Design review of a minibinder against a DUF3486 family protein

A single tyrosine, set in a loop, is the only aromatic residue at this site on a DUF3486 family protein from Planctomycetota. The rest of the site is largely helical, mixing polar and charged side chains with a few aliphatic ones.

Target sequence: MSPDDTKKRIVNEIKARAYDDKYIDRNEEREIVRIAIELGVTVESALVALGQVCDEFSYVLESRILKQIEDQLATAAANDGKIDQQEFDLIFGNVKRAAQGKKTDRELKKMVVQVMESTGNNKVRTGWFSDWYSSLKRDLGV

Starting minibinder, 65 residues: NEENMTEKQLEIALAQLHAAIDRLADKEIRAGGPDPETDEEIERLARRRLRVLRTLKEKRRARAA

This is the structural model for those sequences.
Amino acid sequence: MSPDDTKKRIVNEIKARAYDDKYIDRNEEREIVRIAIELGVTVESALVALGQVCDEFSYVLESRILKQIEDQLATAAANDGKIDQQEFDLIFGNVKRAAQGKKTDRELKKMVVQVMESTGNNKVRTGWFSDWYSSLKRDLGV
Amino acid sequence: NEENMTEKQLEIALAQLHAAIDRLADKEIRAGGPDPETDEEIERLARRRLRVLRTLKEKRRARAA
């Protein structure tokens, strides 16, 4: 298969997965990368191509959102290792902007909580009359 | 350096960061979607905003103690 044919195949796989909602989740990204590797493309080249296609066609790439969440959580937790509710709300607002209306508020809050739990940035500062984080997790089913 | 700023300076910086992020987000909407350079700048400003907010809260807490 020629390099041009390989590129067209990868672009078509990206477009097929983004067709309905212009959003590529982690599972779709993994499948696109797997297909590219089967066609003889490196992981790095496949990820660059994916990013370029998403930029060109205005597709939202979930892994970029997840990276932003991780970096912002690390920033918020830098001094005392704790996240307060106002910081969570700011991170959620940035995530909502980046998602461009393609995910619900509930889905996006769930993404932030999941990254908090998976990275260990899940220690929170609470008010004396409220445990906002436990309530949030209960509401989200996490 | 946020730690060297007064509460008033931090409040002004917070408002300026909110406005700057809003302007860049509007630029992306008008352009029809994400732009890598704009996204990088928004991300830098968003992290600065988190630092400014944290520092402001710490100074307010120390004053009230």
């Amino acid at each position: 298969m020629s390099p041009d044919d390989t590129k067209k195949r990868i672009v078509n796989e990206i477009k097929a997965r983004a067709y309905d909602d212009k959003y590529i989740d982690r599972n779709e990204e993994r499948e696109i990368v797997r297909i590219a590797i089967e066609l003889g493309v490196t992981v790095e080249s496949a990820l660059v191509a994916l990013g370029q296609v998403c930029d060109e066609f205005s597709y939202v790439l979930e892994s970029r959102i997840l990276k932003q969440i991780e970096d912002q959580l690390a920033t918020a937790a830098a001094n005392d290792g704790k996240i307060d509710q106002q910081e969570f709300d700011l991170i959620f607002g940035n995530v909502k902007r980046a998602a461009q209306g393609k995910k619900t508020d509930r889905e996006l809050k769930k993404m932030v909580v999941q990254v908090m739990e998976s990275t260990g940035n899940n220690k929170v500062r609470t008010g004396w009359f409220s445990d906002w984080y436990s309530s949030l997790k209960r509401d989200l089913g996490v | 350096n946020e730690e060297n700023m007064t509460e008033k300076q931090l409040e002004i910086a917070l408002a300026q960061l909110h406005a700057a992020i809003d302007r860049l987000a509007d630029k992306e909407i008008r352009a029809g979607g994400p732009d890598p350079e704009t996204d990088e700048e928004i991300e830098r400003l968003a992290r600065r905003r988190l630092r400014v907010l944290r520092t402001l809260k710490e100074k307010r807490r120390a004053r009230a103690a």

All structures and binding effects here are computed, not measured. The starting design has no reliably modelled position on the target. It is the first incumbent, meaning the best design so far, from which each variant is made and against which it is judged. Replacements always refer to the binder.

Variant 1. The R49Q variant's engagement with the target likely intensifies greatly. A defined complex appears, with Gln49, in the binder's second helix, lying against target Leu90 and hydrogen bonding to Asn94. A shorter, neutral amide plausibly suits this partly greasy, partly polar spot better than arginine. R49Q is carried forward.

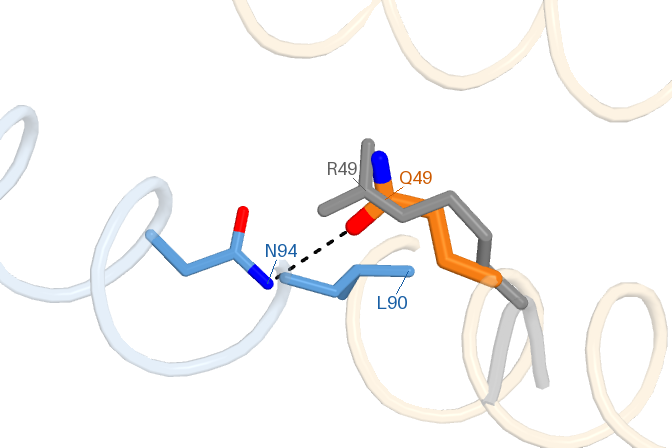
R49Q beside target Leu90 and Asn94, with the old side chain gray, the new one orange and target residues blue, as in all close-ups. Here and below, any dashes link polar atoms that lie close in one sampled model; the description keeps to bonds found in a majority of the models.

Variant 2. With P34E in place, predicted binding is weaker than for the incumbent. Pro34, in the binder's loop, rests against target Ser58, Tyr59 and Val60. Glutamate trades that fit for a salt bridge to Arg64 and a backbone hydrogen bond to Asp55, but it and binder Asp39 now sit near Asp55's negative charge. Lost packing and repulsion probably outweigh the new bonds.

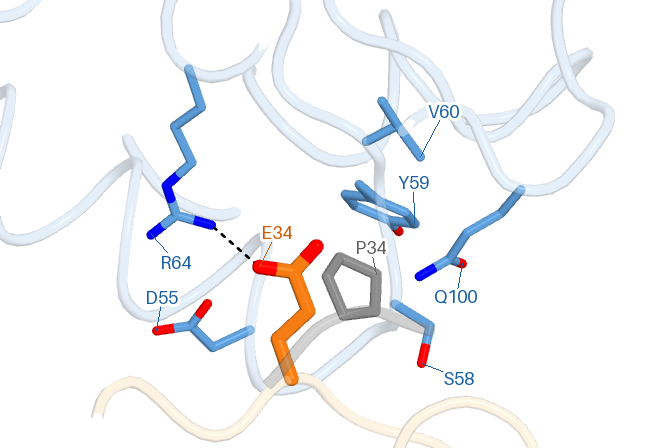
P34E with target Asp55, Ser58, Tyr59, Val60 and Arg64.

Variant 3. For A25Q with E43K, the predicted result is a large loss relative to the incumbent. Ala25, in the first helix, touches target Arg97, while Glu43, in the second, meets Gln68 and hydrogen bonds to Gln72. The variant has no dependable placement. Crowding at position 25 is possible, but either replacement could be responsible.

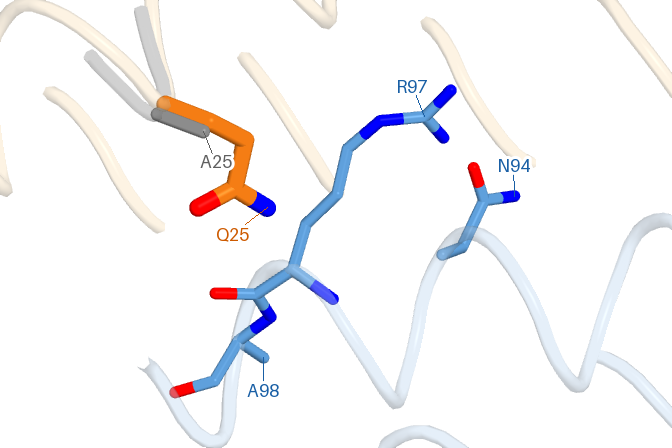
A25Q with target Asn94, Arg97 and Ala98.

Variant 4. The variant with Q49V and L53V is predicted to bind far less tightly than the incumbent. No trustworthy complex emerges. Valine cannot reproduce Gln49's hydrogen bond to target Asn94, and it has less reach than Leu53, which lies across Gln86, Glu87 and Leu90. Both shortenings may contribute.

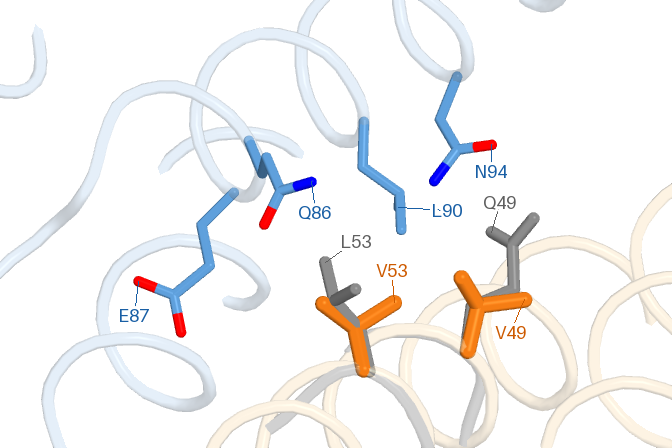
Q49V and L53V laid onto the earlier design's pose, with target Gln86, Glu87, Leu90 and Asn94.

Variant 5. Engagement likely fades sharply with L53I and K57A. The model cannot place this variant with confidence. Alanine removes Lys57's salt bridge to target Asp84 and its hydrogen bond to Gln86, while isoleucine changes the shape presented to Leu90. Their effects cannot be separated.

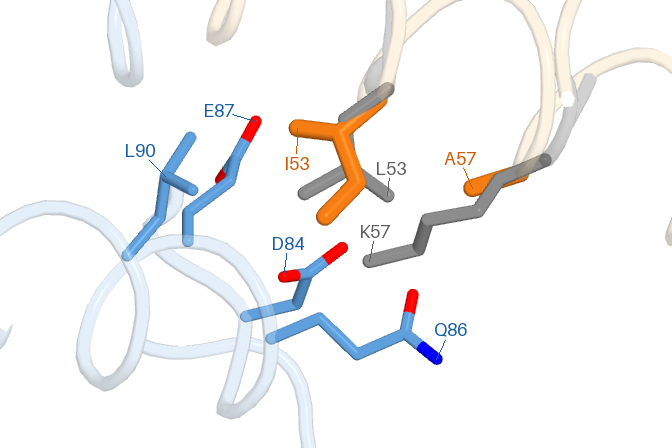
L53I and K57A with target Asp84, Gln86, Glu87 and Leu90.

Variant 6. With E28L in place, predicted binding is far weaker. Glu28, in the first helix, hydrogen bonds to target Gln100. Leucine cannot, and the complex becomes uncertain. This suggests a preference for a polar residue here, although one bond hardly explains so large a drop.

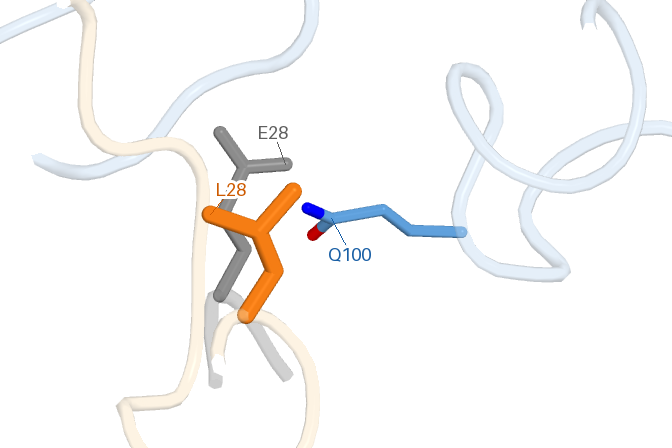
E28L with target Gln100.

Variant 7. For R47Y with E58S, the computed result is a large loss in binding. Tyr47 settles against target Thr75, which Arg47 only grazes, but Ser58 does not keep Glu58's hydrogen bond to Asn79. Binder Leu50 also leaves Glu87, and Glu43 switches its bond from Gln72 to Gln68. The added ring apparently cannot offset these changes along the second helix.

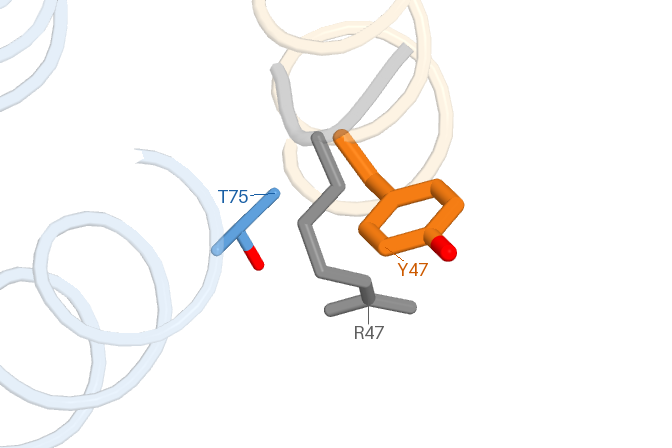
R47Y with target Thr75.

Variant 8. The complex with D22N and L53I is expected to hold far less tightly. Its arrangement is again unresolved. Asparagine removes the charge behind Asp22's salt bridge to target Arg97. Isoleucine at 53 also appears in variant 5, so branching near the backbone is suspect, though never tested alone.

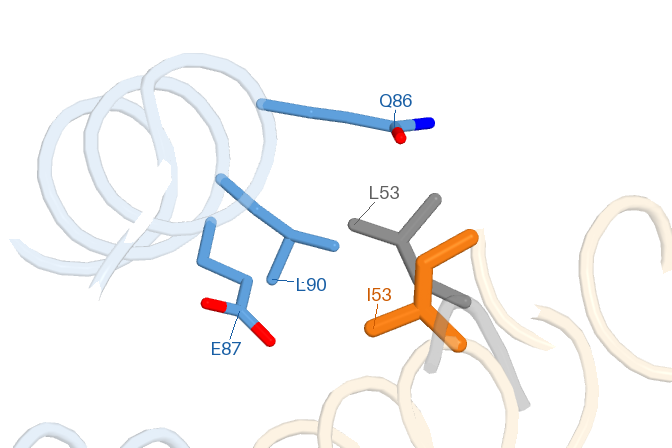
L53I with target Gln86, Glu87 and Leu90.

Variant 9. Engagement likely fades with D22M and Q49E. Met22 leans on target Arg97 but cannot form the salt bridge, and Glu49 stays against Leu90 without the hydrogen bond to Asn94. Binder His18 also loses its bond to Arg97, and Pro34 leaves Tyr59. Packing alone seems a poor substitute for the polar links.

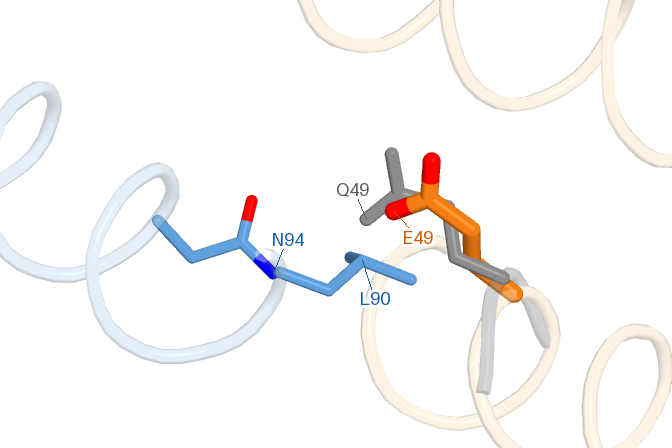
Q49E with target Leu90 and Asn94.

Variant 10. With R47D and K57R in place, predicted binding is weaker. Asp47 gains a hydrogen bond to target Thr75, and Arg57 keeps lysine's links to Asp84 and Gln86 while lying closer against Gln86. These contacts do not explain the decline.

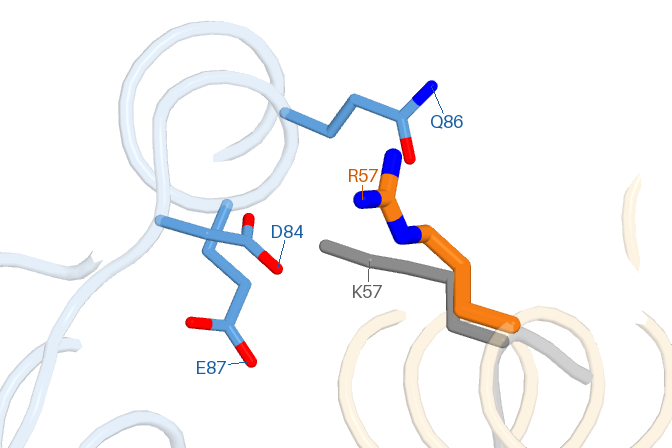
K57R with target Asp84, Gln86 and Glu87.

Variant 11. For A25S with E43N, the predicted result is a gain over the incumbent. Ser25 stays against target Arg97. Glu43 sits near the like-charged Asp71, whereas Asn43 hydrogen bonds to it and keeps the Gln72 bond. Binder Arg47 settles onto Asp71 and Thr75, although Glu28 releases Gln100. Relief of repulsion is a plausible but unisolated cause. Both replacements are carried forward.

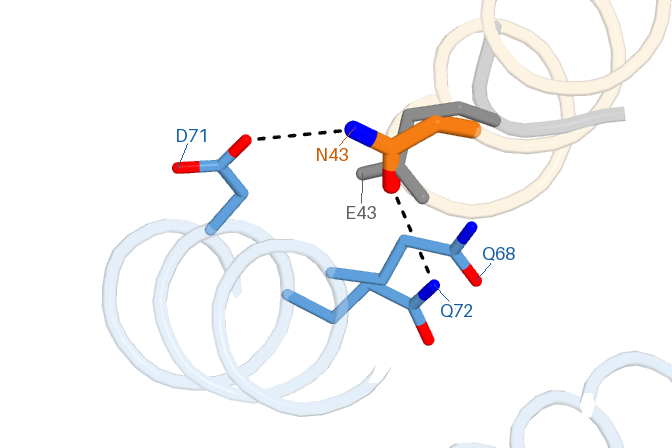
E43N with target Gln68, Asp71 and Gln72.

Variant 12. The variant with H18T and L53Y is predicted to bind far more tightly. Leu53 here touches target Gln86 and Glu87; Tyr53 also covers Leu90 and Asp84 and hydrogen bonds to the latter. A ring tipped with a hydroxyl seems suited to this mixed surface. Thr18 gives up histidine's bond to Arg97, but binder Asp22 moves against that arginine, Ser25 bonds to its backbone and Glu28 regains Gln100. Asn43 loses its Asp71 bond. Both replacements join the incumbent.

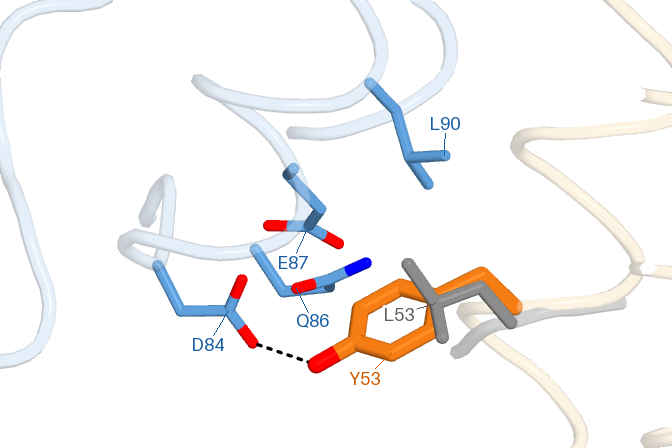
L53Y with target Asp84, Gln86, Glu87 and Leu90.

Variant 13. Engagement likely fades sharply with D22S and Y53D. Ser22 only brushes target Arg97, losing the salt bridge. Asp53 hydrogen bonds to Gln86 but puts negative charge beside Asp84 and Glu87. Binder Ser25 and Glu28 lose their bonds too. Both replacements look electrostatically unfavorable.

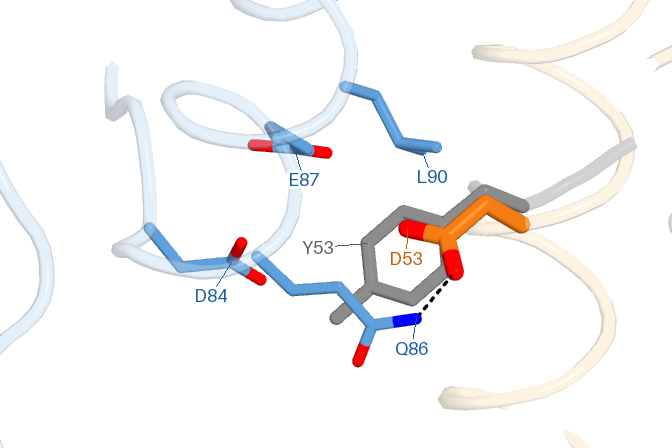
Y53D with target Asp84, Gln86, Glu87 and Leu90.

Variant 14. With R54H in place, predicted binding is about the same as for the incumbent. His54 keeps arginine's contact with target Asn79 and adds a hydrogen bond there, but loses the salt bridge to Glu87. The exchange appears even, and Arg54 stays.

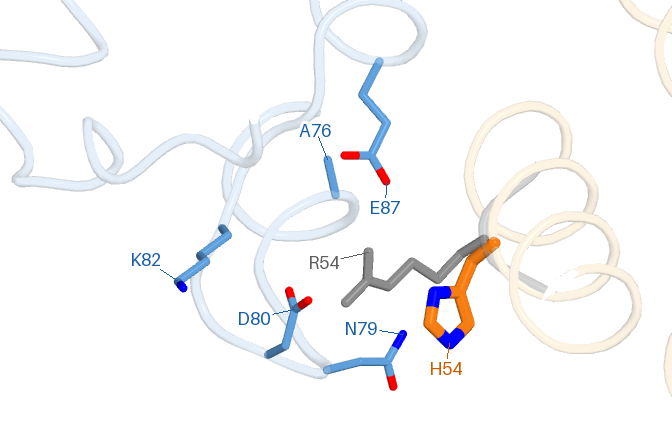
R54H with target Asn79 and Glu87.

Variant 15. For P34Y, the computed result is a large loss in binding. Tyrosine keeps the backbone bond to target Ser58 and reaches Asp55, Arg64 and Gln100, but abandons Tyr59 and Val60. Binder Ser25 also loses its bond to Arg97. As with glutamate, new contacts seem unable to replace proline's compact, rigid fit.

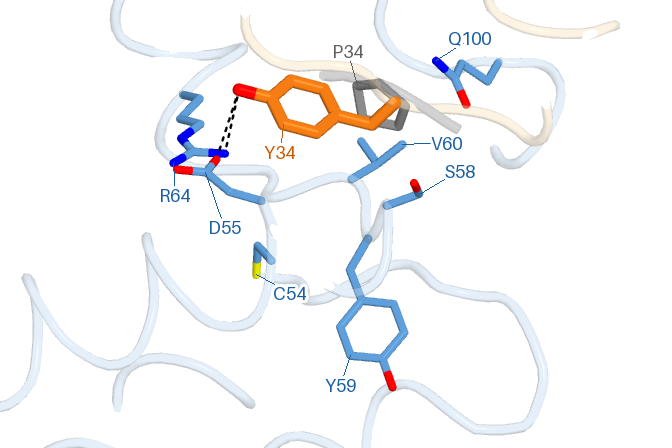
P34Y with target Asp55, Ser58, Tyr59, Val60, Arg64 and Gln100.

Variant 16. The complex with A46S and Y53L is expected to hold far less tightly. Ser46 keeps alanine's contact with target Gln72 and adds a hydrogen bond to Asn94, while Leu53 loses Asp84 and Leu90. Because Thr18 is still present, this supports tyrosine as a driver in variant 12, though A46S clouds the comparison.

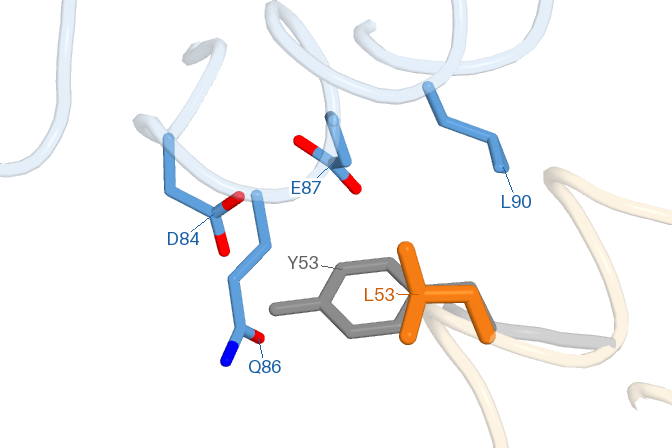
Y53L with target Asp84, Gln86, Glu87 and Leu90.

Variant 17. Engagement likely fades sharply with G32T and N43S. Thr32, in the loop, loses glycine's backbone hydrogen bond to target Lys22 and only skims Ser58. Ser43 loses the bond that Asn43 makes to Gln68 in the incumbent. Binder Pro34 leaves Tyr59, and Ser25 and Glu28 lose their bonds. A distorted loop, a shortened side chain or both may be responsible.

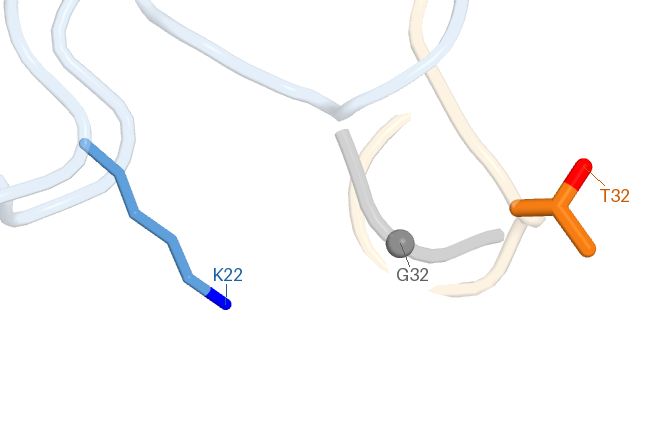
G32T with target Lys22.

The best design overall is variant 12, carrying H18T, A25S, E43N, R49Q and L53Y. It has a confidently modelled interface and is predicted to bind far better than the start.

Final sequence: NEENMTEKQLEIALAQLTAAIDRLSDKEIRAGGPDPETDEEINRLARRQLRVYRTLKEKRRARAA

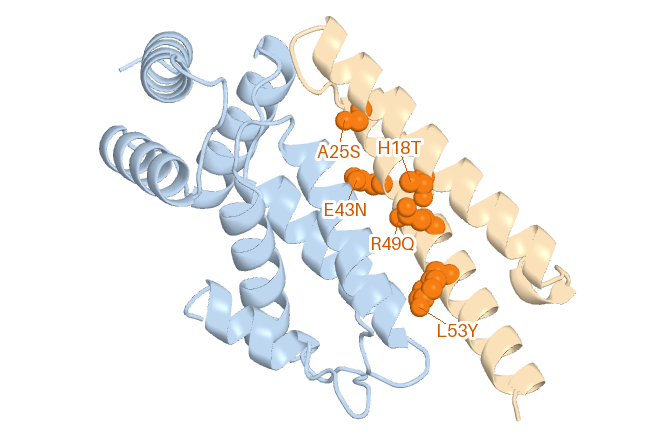
The final complex, with the target pale blue, the binder pale orange and side chains that differ from the start as orange spheres.

The predictions favor a second helix that covers target Leu90 with side chains able to hydrogen bond nearby: glutamine at 49 for Asn94, the only gain traced to one replacement, and tyrosine at 53 for Asp84. Between them, binder Leu50 lies against target Leu90 and Ile91. Lys57 and Arg54 complement the acidic Asp84 and Glu87, with histidine tolerated at 54. Glu58 reaches target Asn79, and a neutral amide at 43 suits the region around Gln68 and Asp71.

In the first helix, the predictions favor an acid at 22 and a small residue at 25 against target Arg97, with glutamate at 28 for Gln100. In the loop, they favor glycine at 32 beside target Lys22 and proline at 34 against Tyr59 and Val60. They disfavor replacing that proline with something larger, leucine at 28 and, less certainly because the evidence comes from paired replacements, an acidic or smaller aliphatic residue at 53 or loss of the charge at 22.